# Designing a helical minibinder against elongation factor P

Elongation factor P is a bacterial protein that helps ribosomes join consecutive prolines. The binder here is a 67-residue minibinder that meets it with two helices.

Target, elongation factor P: MKVIASSLRKGNVVEKDGRLYVILSAENIHPGKGTPVTQLDMRRITDGVKVSERYRTTEQVERAFVEDREHTFLYSDGEGFHFMNPESYEQVAVPEDVIGDQAAYLQEGMAVMLSLHNGVPLAIELPQRVTLEVTETEPVTKGQTASSSYKPATLSNGVRTQVPPHITAGTRVVIMTADGSYVERAKD

Binder, starting design: GGGPSSRRRARKRRIQRRLARKMIRAFRRFRRRAKQASSPRAYRRLRRKYKRELKALWKKWKEVRKQ

Predicted complex (target, then binder):
Amino acid sequence: MKVIASSLRKGNVVEKDGRLYVILSAENIHPGKGTPVTQLDMRRITDGVKVSERYRTTEQVERAFVEDREHTFLYSDGEGFHFMNPESYEQVAVPEDVIGDQAAYLQEGMAVMLSLHNGVPLAIELPQRVTLEVTETEPVTKGQTASSSYKPATLSNGVRTQVPPHITAGTRVVIMTADGSYVERAKD
Amino acid sequence: GGGPSSRRRARKRRIQRRLARKMIRAFRRFRRRAKQASSPRAYRRLRRKYKRELKALWKKWKEVRKQ
């Protein structure tokens, strides 16, 4: 859908030369002399390349419709990661490169938010936190001080992280999906 | 962890994975048949059958999660 450049805001997606860009910032500029312009700072969705574009405020720009829909993770295979819309039962395969390193945190039944354009997945948002089991870490050493540093641990999905010194193998822990950082022991 | 709660979670995961594979196979089967549908009525019949199958599998999946 064509829209005037001055109507664009952070988070809008635009199509230019067959490529999709998410707007990181939009500013309408009225110089003391000259034509008002819209300055867009954008990120190309496919590879993350940042671009800056300047348009006359009345210039038409192609705005892409992006739909955000909750999906449930089902299973992964050689074709990718398979999700289902729990209301429509339609399924979509999301390529690993769309998910990135967070793919290690997907668990069957996990609710995620998919961003789609014409049925094509552009982005995924996992829950902020996930519970995992520690599979390997150093045993607790008697006499360790209360100020002891975090120690390395391996999680049940293979991710390595740092945990407090009292955590032992077999402990269930809450992990931030964004960076794998330890939050707390699981309360289940 | 090999305790009772860990084994129960592992069993649930195996059942849910099996159900998920059935759902994916049902979708792939529907897609193949829908491409060969000879009429809009035939396509709609295939889609209704697929949705019924998916609803049943998804219901079972949710029941396993609650256990």
């Amino acid at each position: 859908m064509k829209v005037i450049a001055s109507s664009l805001r952070k988070g809008n997606v635009v199509e230019k030369d067959g490529r999709l860009y998410v707007i990181l910032s939009a500013e309408n500029i009225h110089p003391g002399k000259g034509t008002p312009v819209t300055q867009l700072d954008m990120r190309r969705i496919t590879d993350g390349v940042k671009v800056s574009e300047r348009y006359r405020t009345t210039e038409q720009v192609e705005r892409a419709f992006v739909e955000d829909r909750e999906h449930t993770f089902l299973y992964s295979d050689g074709e990718g990661f398979h999700f289902m819309n729990p209301e429509s039962y339609e399924q979509v395969a999301v390529p690993e490169d769309v998910i990135g390193d967070q793919a290690a945190y997907l668990q069957e039944g996990m609710a995620v938010m998919l961003s789609l354009h014409n049925g094509v997945p552009l982005a995924i948002e996992l829950p902020q936190r996930v519970t995992l089991e520690v599979t390997e870490t150093e045993p607790v050493t008697k006499g360790q001080t209360a100020s002891s540093s975090y120690k390395p641990a391996t999680l049940s999905n293979g991710v390595r992280t740092q945990v407090p010194p009292h955590i032992t193998a077999g402990t269930r822990v809450v992990i931030m999906t964004a960076d794998g950082s330890y939050v707390e022991r699981a309360k289940d | 962890g090999g305790g009772p709660s860990s084994r129960r979670r592992a069993r649930k995961r195996r059942i849910q994975r099996r159900l998920a594979r059935k759902m994916i196979r049902a979708f792939r089967r529907f897609r193949r048949r829908a491409k060969q549908a000879s009429s809009p009525r035939a396509y709609r019949r295939l889609r209704r059958k697929y949705k019924r199958e998916l609803k049943a599998l998804w219901k079972k999946w949710k029941e396993v999660r609650k256990q």

The site lies mostly on target strands, with a few loop residues at its edge. Leu74, Tyr75, His82, Met84 and Tyr89 offer greasy and aromatic surface. Around them sit acidic residues: Asp77, Glu79, Glu90 and Glu108.

In the starting design, helix 1 of the binder sets Met23, Ile24 and Phe27 against the strands, while Arg17 and Arg28 form salt bridges with target acids. Helix 2 brings Tyr50, Leu54, Lys55 and Trp58 to the area around target Tyr89, and Trp61 to Glu108 and Gly109.

Nothing here was measured in a laboratory: the structures and the effects of every swap are computed predictions. Each variant is compared with the baseline, meaning the best design so far.

## 1. p.Arg28Lys + p.Trp61His

This variant changes one residue on each binder helix, and the pair is predicted to weaken binding. The starting design remains the baseline. There, Arg28 forms salt bridges with target Asp77 and Glu79, and Trp61 lies against Glu108 and Gly109. In the variant, neither new side chain has a dependable modelled position. Histidine offers less surface than tryptophan, which may matter, but the two swaps came together and can't be judged separately.

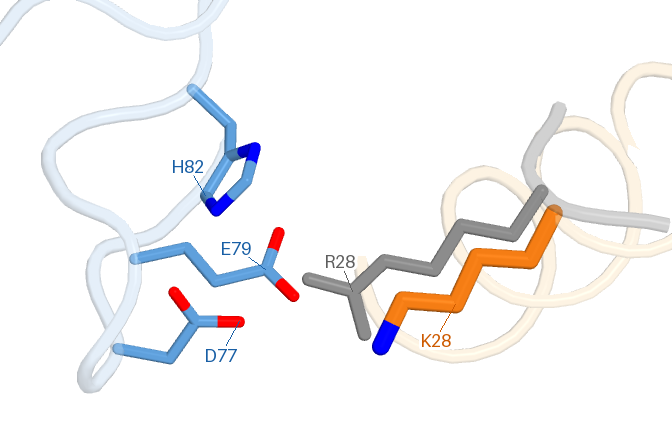
Binder p.Arg28Lys, with the old side chain in gray, the new one in orange and target residues Asp77, Glu79 and His82 in blue. In every panel, a dashed line is a polar contact in that particular model; some don't hold up in repeat predictions, and the text doesn't count them.

## 2. p.Met23Leu

Here a helix 1 methionine becomes leucine, a swap predicted to be harmful, so the baseline stays. Met23 rests against target Met84, and its backbone hydrogen-bonds to Gln91. The model can't place Leu23 with confidence. Leucine is greasy too, but shorter and branched, so one inference is that it fills this spot less well.

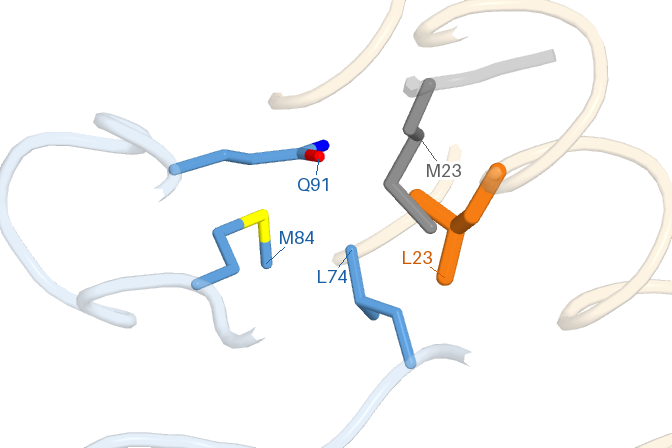
Binder p.Met23Leu beside target residues Leu74, Met84 and Gln91.

## 3. p.Ile24Leu

The next position along helix 1 goes from isoleucine to leucine. The variant is predicted to destabilize the complex, and the baseline is unchanged. Ile24 touches target Leu74, Tyr75 and His82, whereas Leu24 has no reliable placement. The two side chains are equal in size and differ only in where they branch, so shape is the likelier issue, not greasiness.

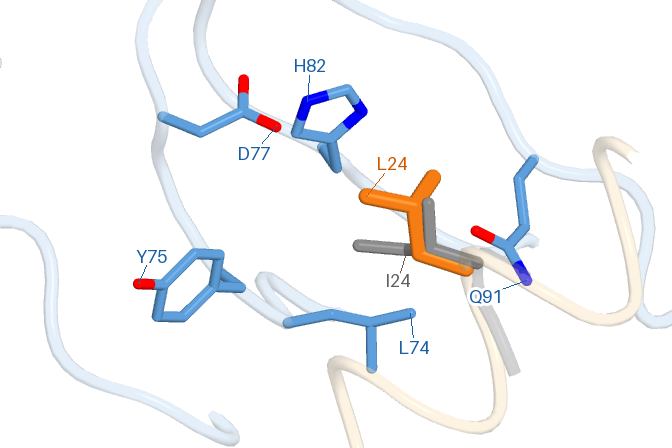
Binder p.Ile24Leu with target residues Leu74, Tyr75, Asp77, His82 and Gln91.

## 4. p.Lys55Glu

On helix 2, a lysine is exchanged for glutamate, reversing its charge. The swap is predicted to strengthen binding, and the variant becomes the baseline. The contacts don't explain why: both Lys55 and Glu55 lie against target Tyr89. A possible reason is that the binder is crowded with positive charge, and losing some of it eases repulsion within the binder.

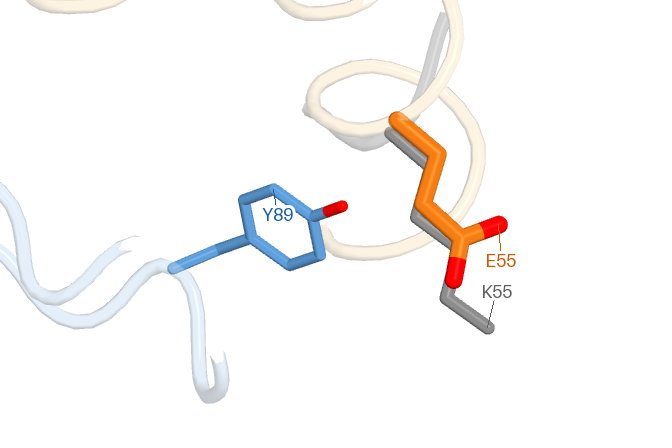
Binder p.Lys55Glu next to target residue Tyr89.

## 5. p.Ile24Val

Position 24 changes again, this time from isoleucine to valine. This is predicted to stabilize the complex by a large margin, and Val24 joins the baseline. Ile24 meets target Leu74, Tyr75 and His82; Val24 keeps the last two but loses Leu74 in this model. The contact list alone therefore doesn't account for the gain. Valine is a little smaller while still greasy, and may simply fit the space better.

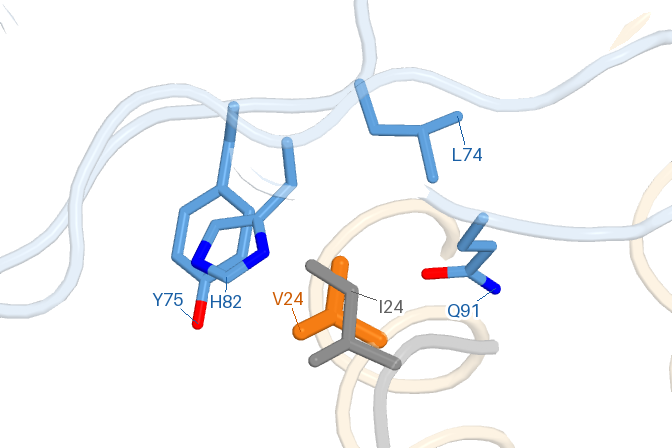
Binder p.Ile24Val with target residues Leu74, Tyr75, His82 and Gln91.

## 6. p.Met23Ile

Methionine 23 is replaced by isoleucine. The variant is predicted to be strongly harmful, leaving the baseline as it was. Met23 now touches target Leu74 and Met84, and Ile23 loses both, although the backbone hydrogen bond to Gln91 survives. Elsewhere, binder Leu54 gains contact with Met84 and Trp58 with Pro86, without rescuing the prediction. As with leucine, a shorter, branched side chain seems a poor stand-in for methionine's longer reach.

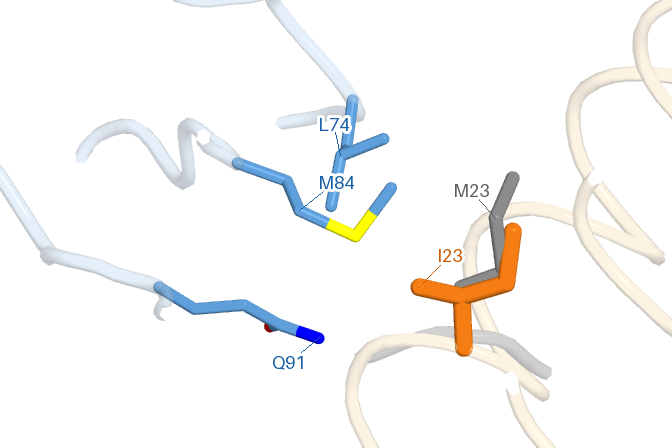
Binder p.Met23Ile with target residues Leu74, Met84 and Gln91.

## 7. p.Tyr50Phe

This swap takes a single hydroxyl group off helix 2. It is predicted to weaken binding severely, and the baseline keeps its tyrosine. The side chain of Tyr50 hydrogen-bonds to the backbone of target Tyr89 and to Gln91, while also lying against Tyr89. Phe50 retains only the contact with Tyr89. The ring is still there, so the lost hydrogen bonds are the natural suspects.

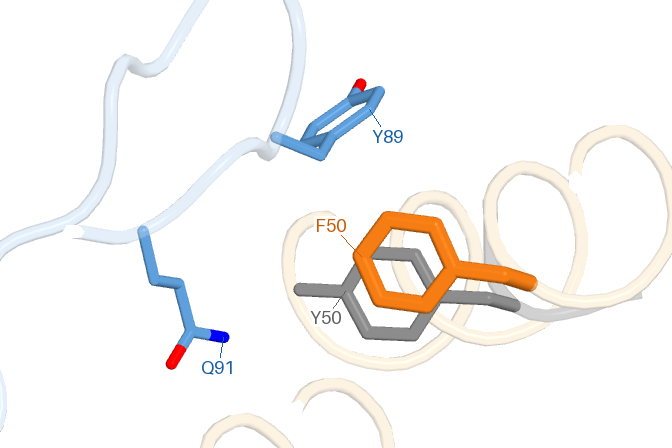
Binder p.Tyr50Phe with target residues Tyr89 and Gln91.

## 8. p.Phe27His

Phenylalanine 27, on helix 1, becomes histidine. The complex is predicted to be strongly destabilized, so the baseline carries on unchanged. Phe27 sits against target Gln91, but His27 finds no trustworthy position. Histidine is smaller and more polar, and perhaps gives up too much greasy surface here.

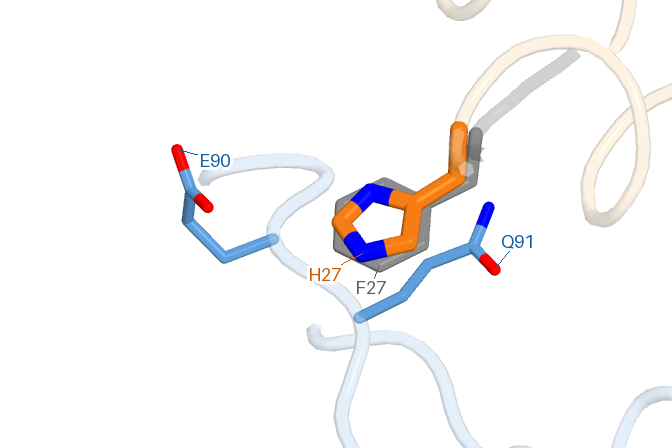
Binder p.Phe27His near target residues Glu90 and Gln91.

## 9. p.Val24Ala + p.Trp58Leu

This variant trims a side chain on each helix, and together the swaps are predicted to be very harmful. The baseline holds. Val24 contacts target Tyr75 and His82, and Trp58 covers Thr72, Met84 and Tyr89; neither replacement is confidently placed. Both lose bulk, which may leave the greasy surface poorly covered, but how much each contributes remains unknown.

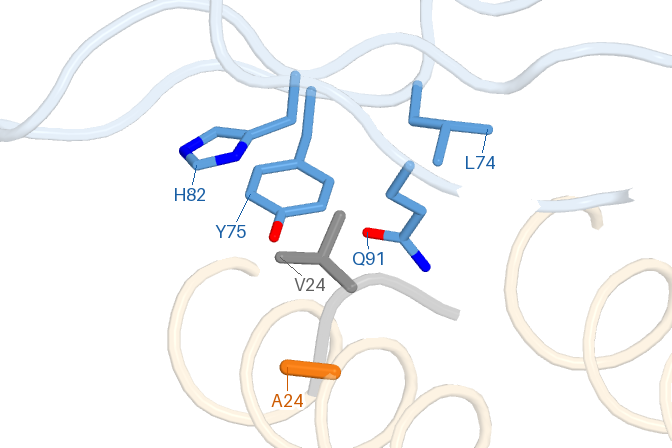
Binder p.Val24Ala with target residues Leu74, Tyr75, His82 and Gln91.

## 10. p.Glu55Ala

Glutamate 55 is cut back to alanine. The swap is predicted to be essentially harmless, with no real gain, so Glu55 stays in the baseline. Both side chains touch target Tyr89. A negative charge therefore doesn't seem essential here, which fits the idea that the earlier benefit came from removing lysine's positive charge.

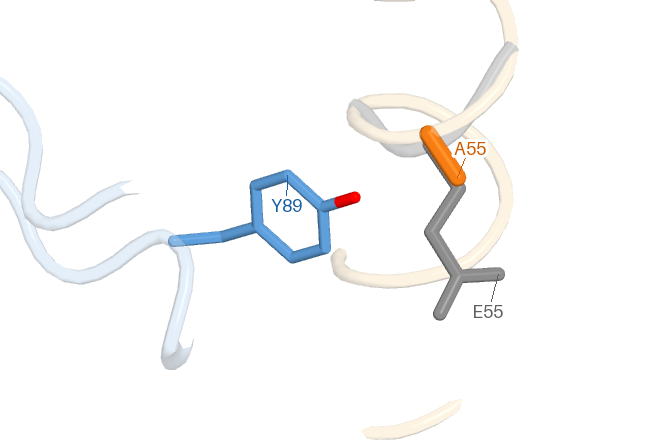
Binder p.Glu55Ala next to target residue Tyr89.

## 11. p.Lys51Phe

A lysine on helix 2 gives way to phenylalanine. This is predicted to be very harmful, and the baseline retains Lys51. That lysine lies against target Tyr89, while Phe51 has no settled position in the model. Phenylalanine is rigid and greasy where lysine is flexible and charged, so it may suit this spot badly, though the contacts don't show which difference matters.

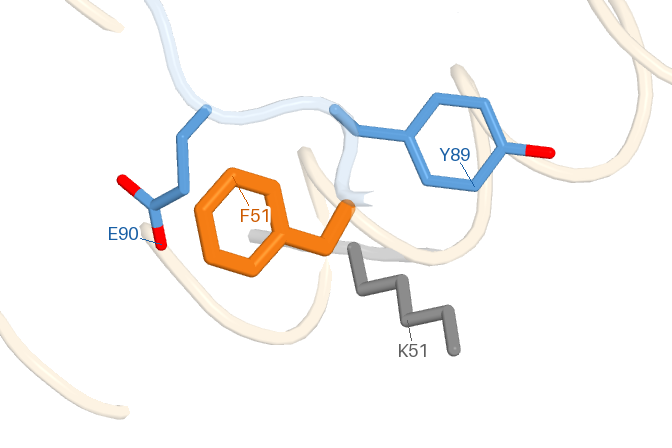
Binder p.Lys51Phe near target residues Tyr89 and Glu90.

## 12. p.Glu55Trp

Position 55 now receives tryptophan in place of glutamate. The variant is predicted to weaken binding greatly, and Glu55 remains in the baseline. Glu55 borders target Tyr89; Trp55 can't be placed reliably. Since small alanine is tolerated here, tryptophan's bulk is a reasonable explanation.

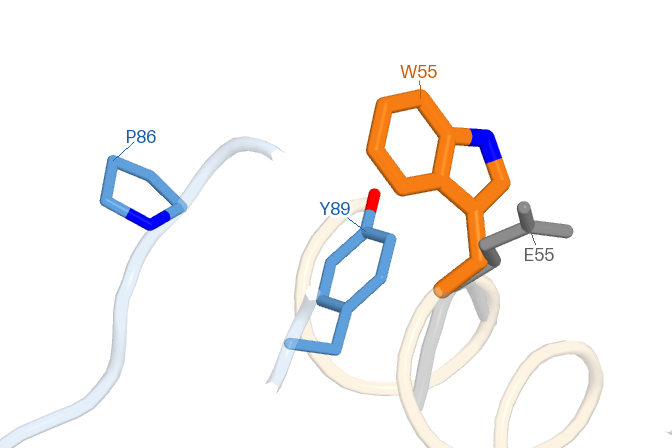
Binder p.Glu55Trp near target residues Pro86 and Tyr89.

## 13. p.Gln16Met + p.Trp61Tyr

One swap falls on helix 1 and the other near the end of helix 2. Together they are predicted to strengthen binding, and both enter the baseline. Gln16 has no steady contact with the target, while Met16 reaches Glu108. Trp61 touches Glu108 and Gly109; Tyr61 keeps Gly109 and adds a side-chain hydrogen bond to its backbone. Binder Arg65 also contacts Gly109 and hydrogen-bonds to its backbone, and Trp58 gains Pro86. Tyrosine's hydroxyl plausibly helps, but the benefit can't be divided between the swaps.

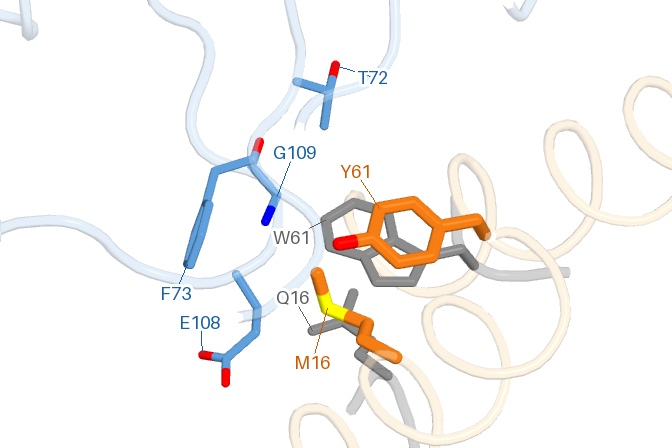
Binder p.Gln16Met and p.Trp61Tyr with target residues Thr72, Phe73, Glu108 and Gly109.

## 14. p.Val24Asp

Valine 24 is replaced by aspartate. The result is predicted to be strongly destabilizing, and the baseline keeps valine. Val24 now touches target Leu74, Tyr75 and His82. Asp24 hydrogen-bonds to Tyr75 and stays against it, but loses the other two, while binder Tyr61 picks up Leu74. One hydrogen bond probably doesn't repay the cost of putting a charge on a greasy patch.

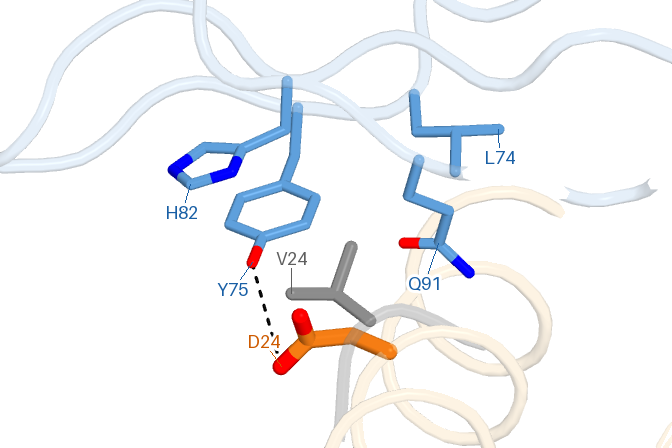
Binder p.Val24Asp with target residues Leu74, Tyr75, His82 and Gln91.

## 15. p.Phe27Trp

Position 27 moves from phenylalanine to the larger tryptophan. Binding is predicted to be practically unchanged, so Phe27 stays in the baseline. Phe27 sits against target Gln91, and Trp27 reaches Glu90 as well. The extra contact brings no visible benefit; a large aromatic ring of either kind appears to be enough.

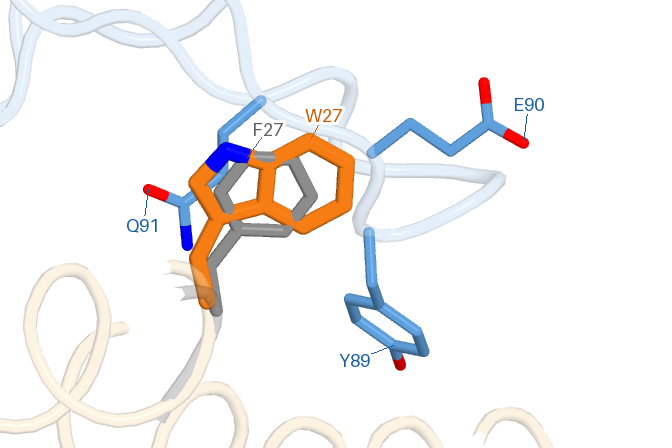
Binder p.Phe27Trp with target residues Tyr89, Glu90 and Gln91.

## 16. p.Arg28Lys

Arginine 28 becomes lysine, this time alone. The swap is predicted to be neutral, and the baseline retains arginine. Both side chains form salt bridges with target Asp77 and Glu79, so positive charge seems to be what counts. This hints that p.Trp61His did more of the harm in the first variant, although the baseline has changed since then.

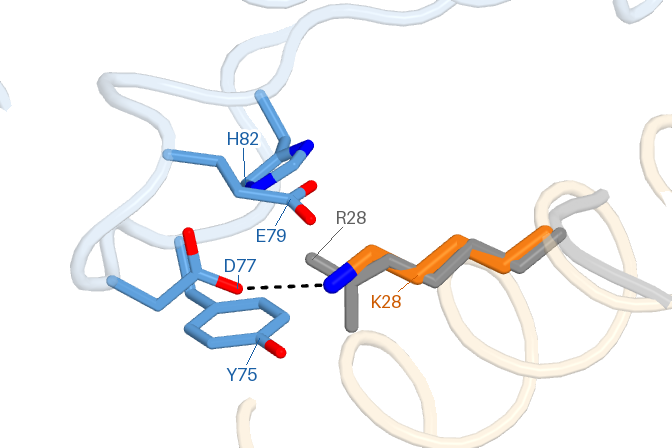
Binder p.Arg28Lys with target residues Tyr75, Asp77, Glu79 and His82.

## The best design

The best design overall is the baseline set by p.Gln16Met + p.Trp61Tyr, which also carries p.Ile24Val and p.Lys55Glu. It is predicted to bind far more strongly than the starting design.

Binder, final design: GGGPSSRRRARKRRIMRRLARKMVRAFRRFRRRAKQASSPRAYRRLRRKYKRELEALWKKYKEVRKQ

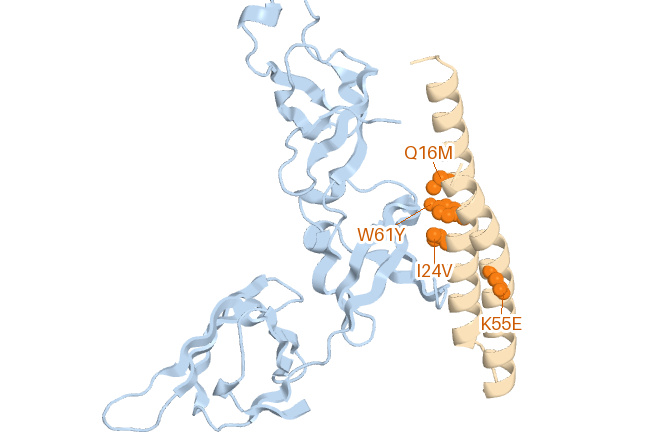
The whole final complex, with the target in pale blue, the binder in pale orange and the side chains that differ from the start as orange spheres.

## What this target wants from a binder

The predictions favor a greasy, closely fitted center on helix 1. Position 23 wants methionine over leucine or isoleucine. Position 24 wants valine: isoleucine and leucine do less well, and aspartate fares badly. Position 27 wants a large aromatic, either phenylalanine or tryptophan, and not histidine. At position 28, facing target Asp77 and Glu79, arginine and lysine serve equally.

On helix 2, position 50 needs tyrosine, whose hydroxyl reaches the Tyr89 backbone and Gln91. Position 51 favors lysine over phenylalanine. Position 55 accepts glutamate or alanine, does less well with lysine, and should not take tryptophan.

Some lessons stay open. Methionine at 16 and tyrosine at 61 are favored as a pair, and the loss of Trp58 was tested only alongside p.Val24Ala. Arg17, which forms a salt bridge with target Glu108, was never varied.

Overall, the predictions favor matching shape at the center, positive charge opposite the target's acids, and hydroxyls that can reach its backbone. They warn against charge on the greasy patch and against bulk added without room for it.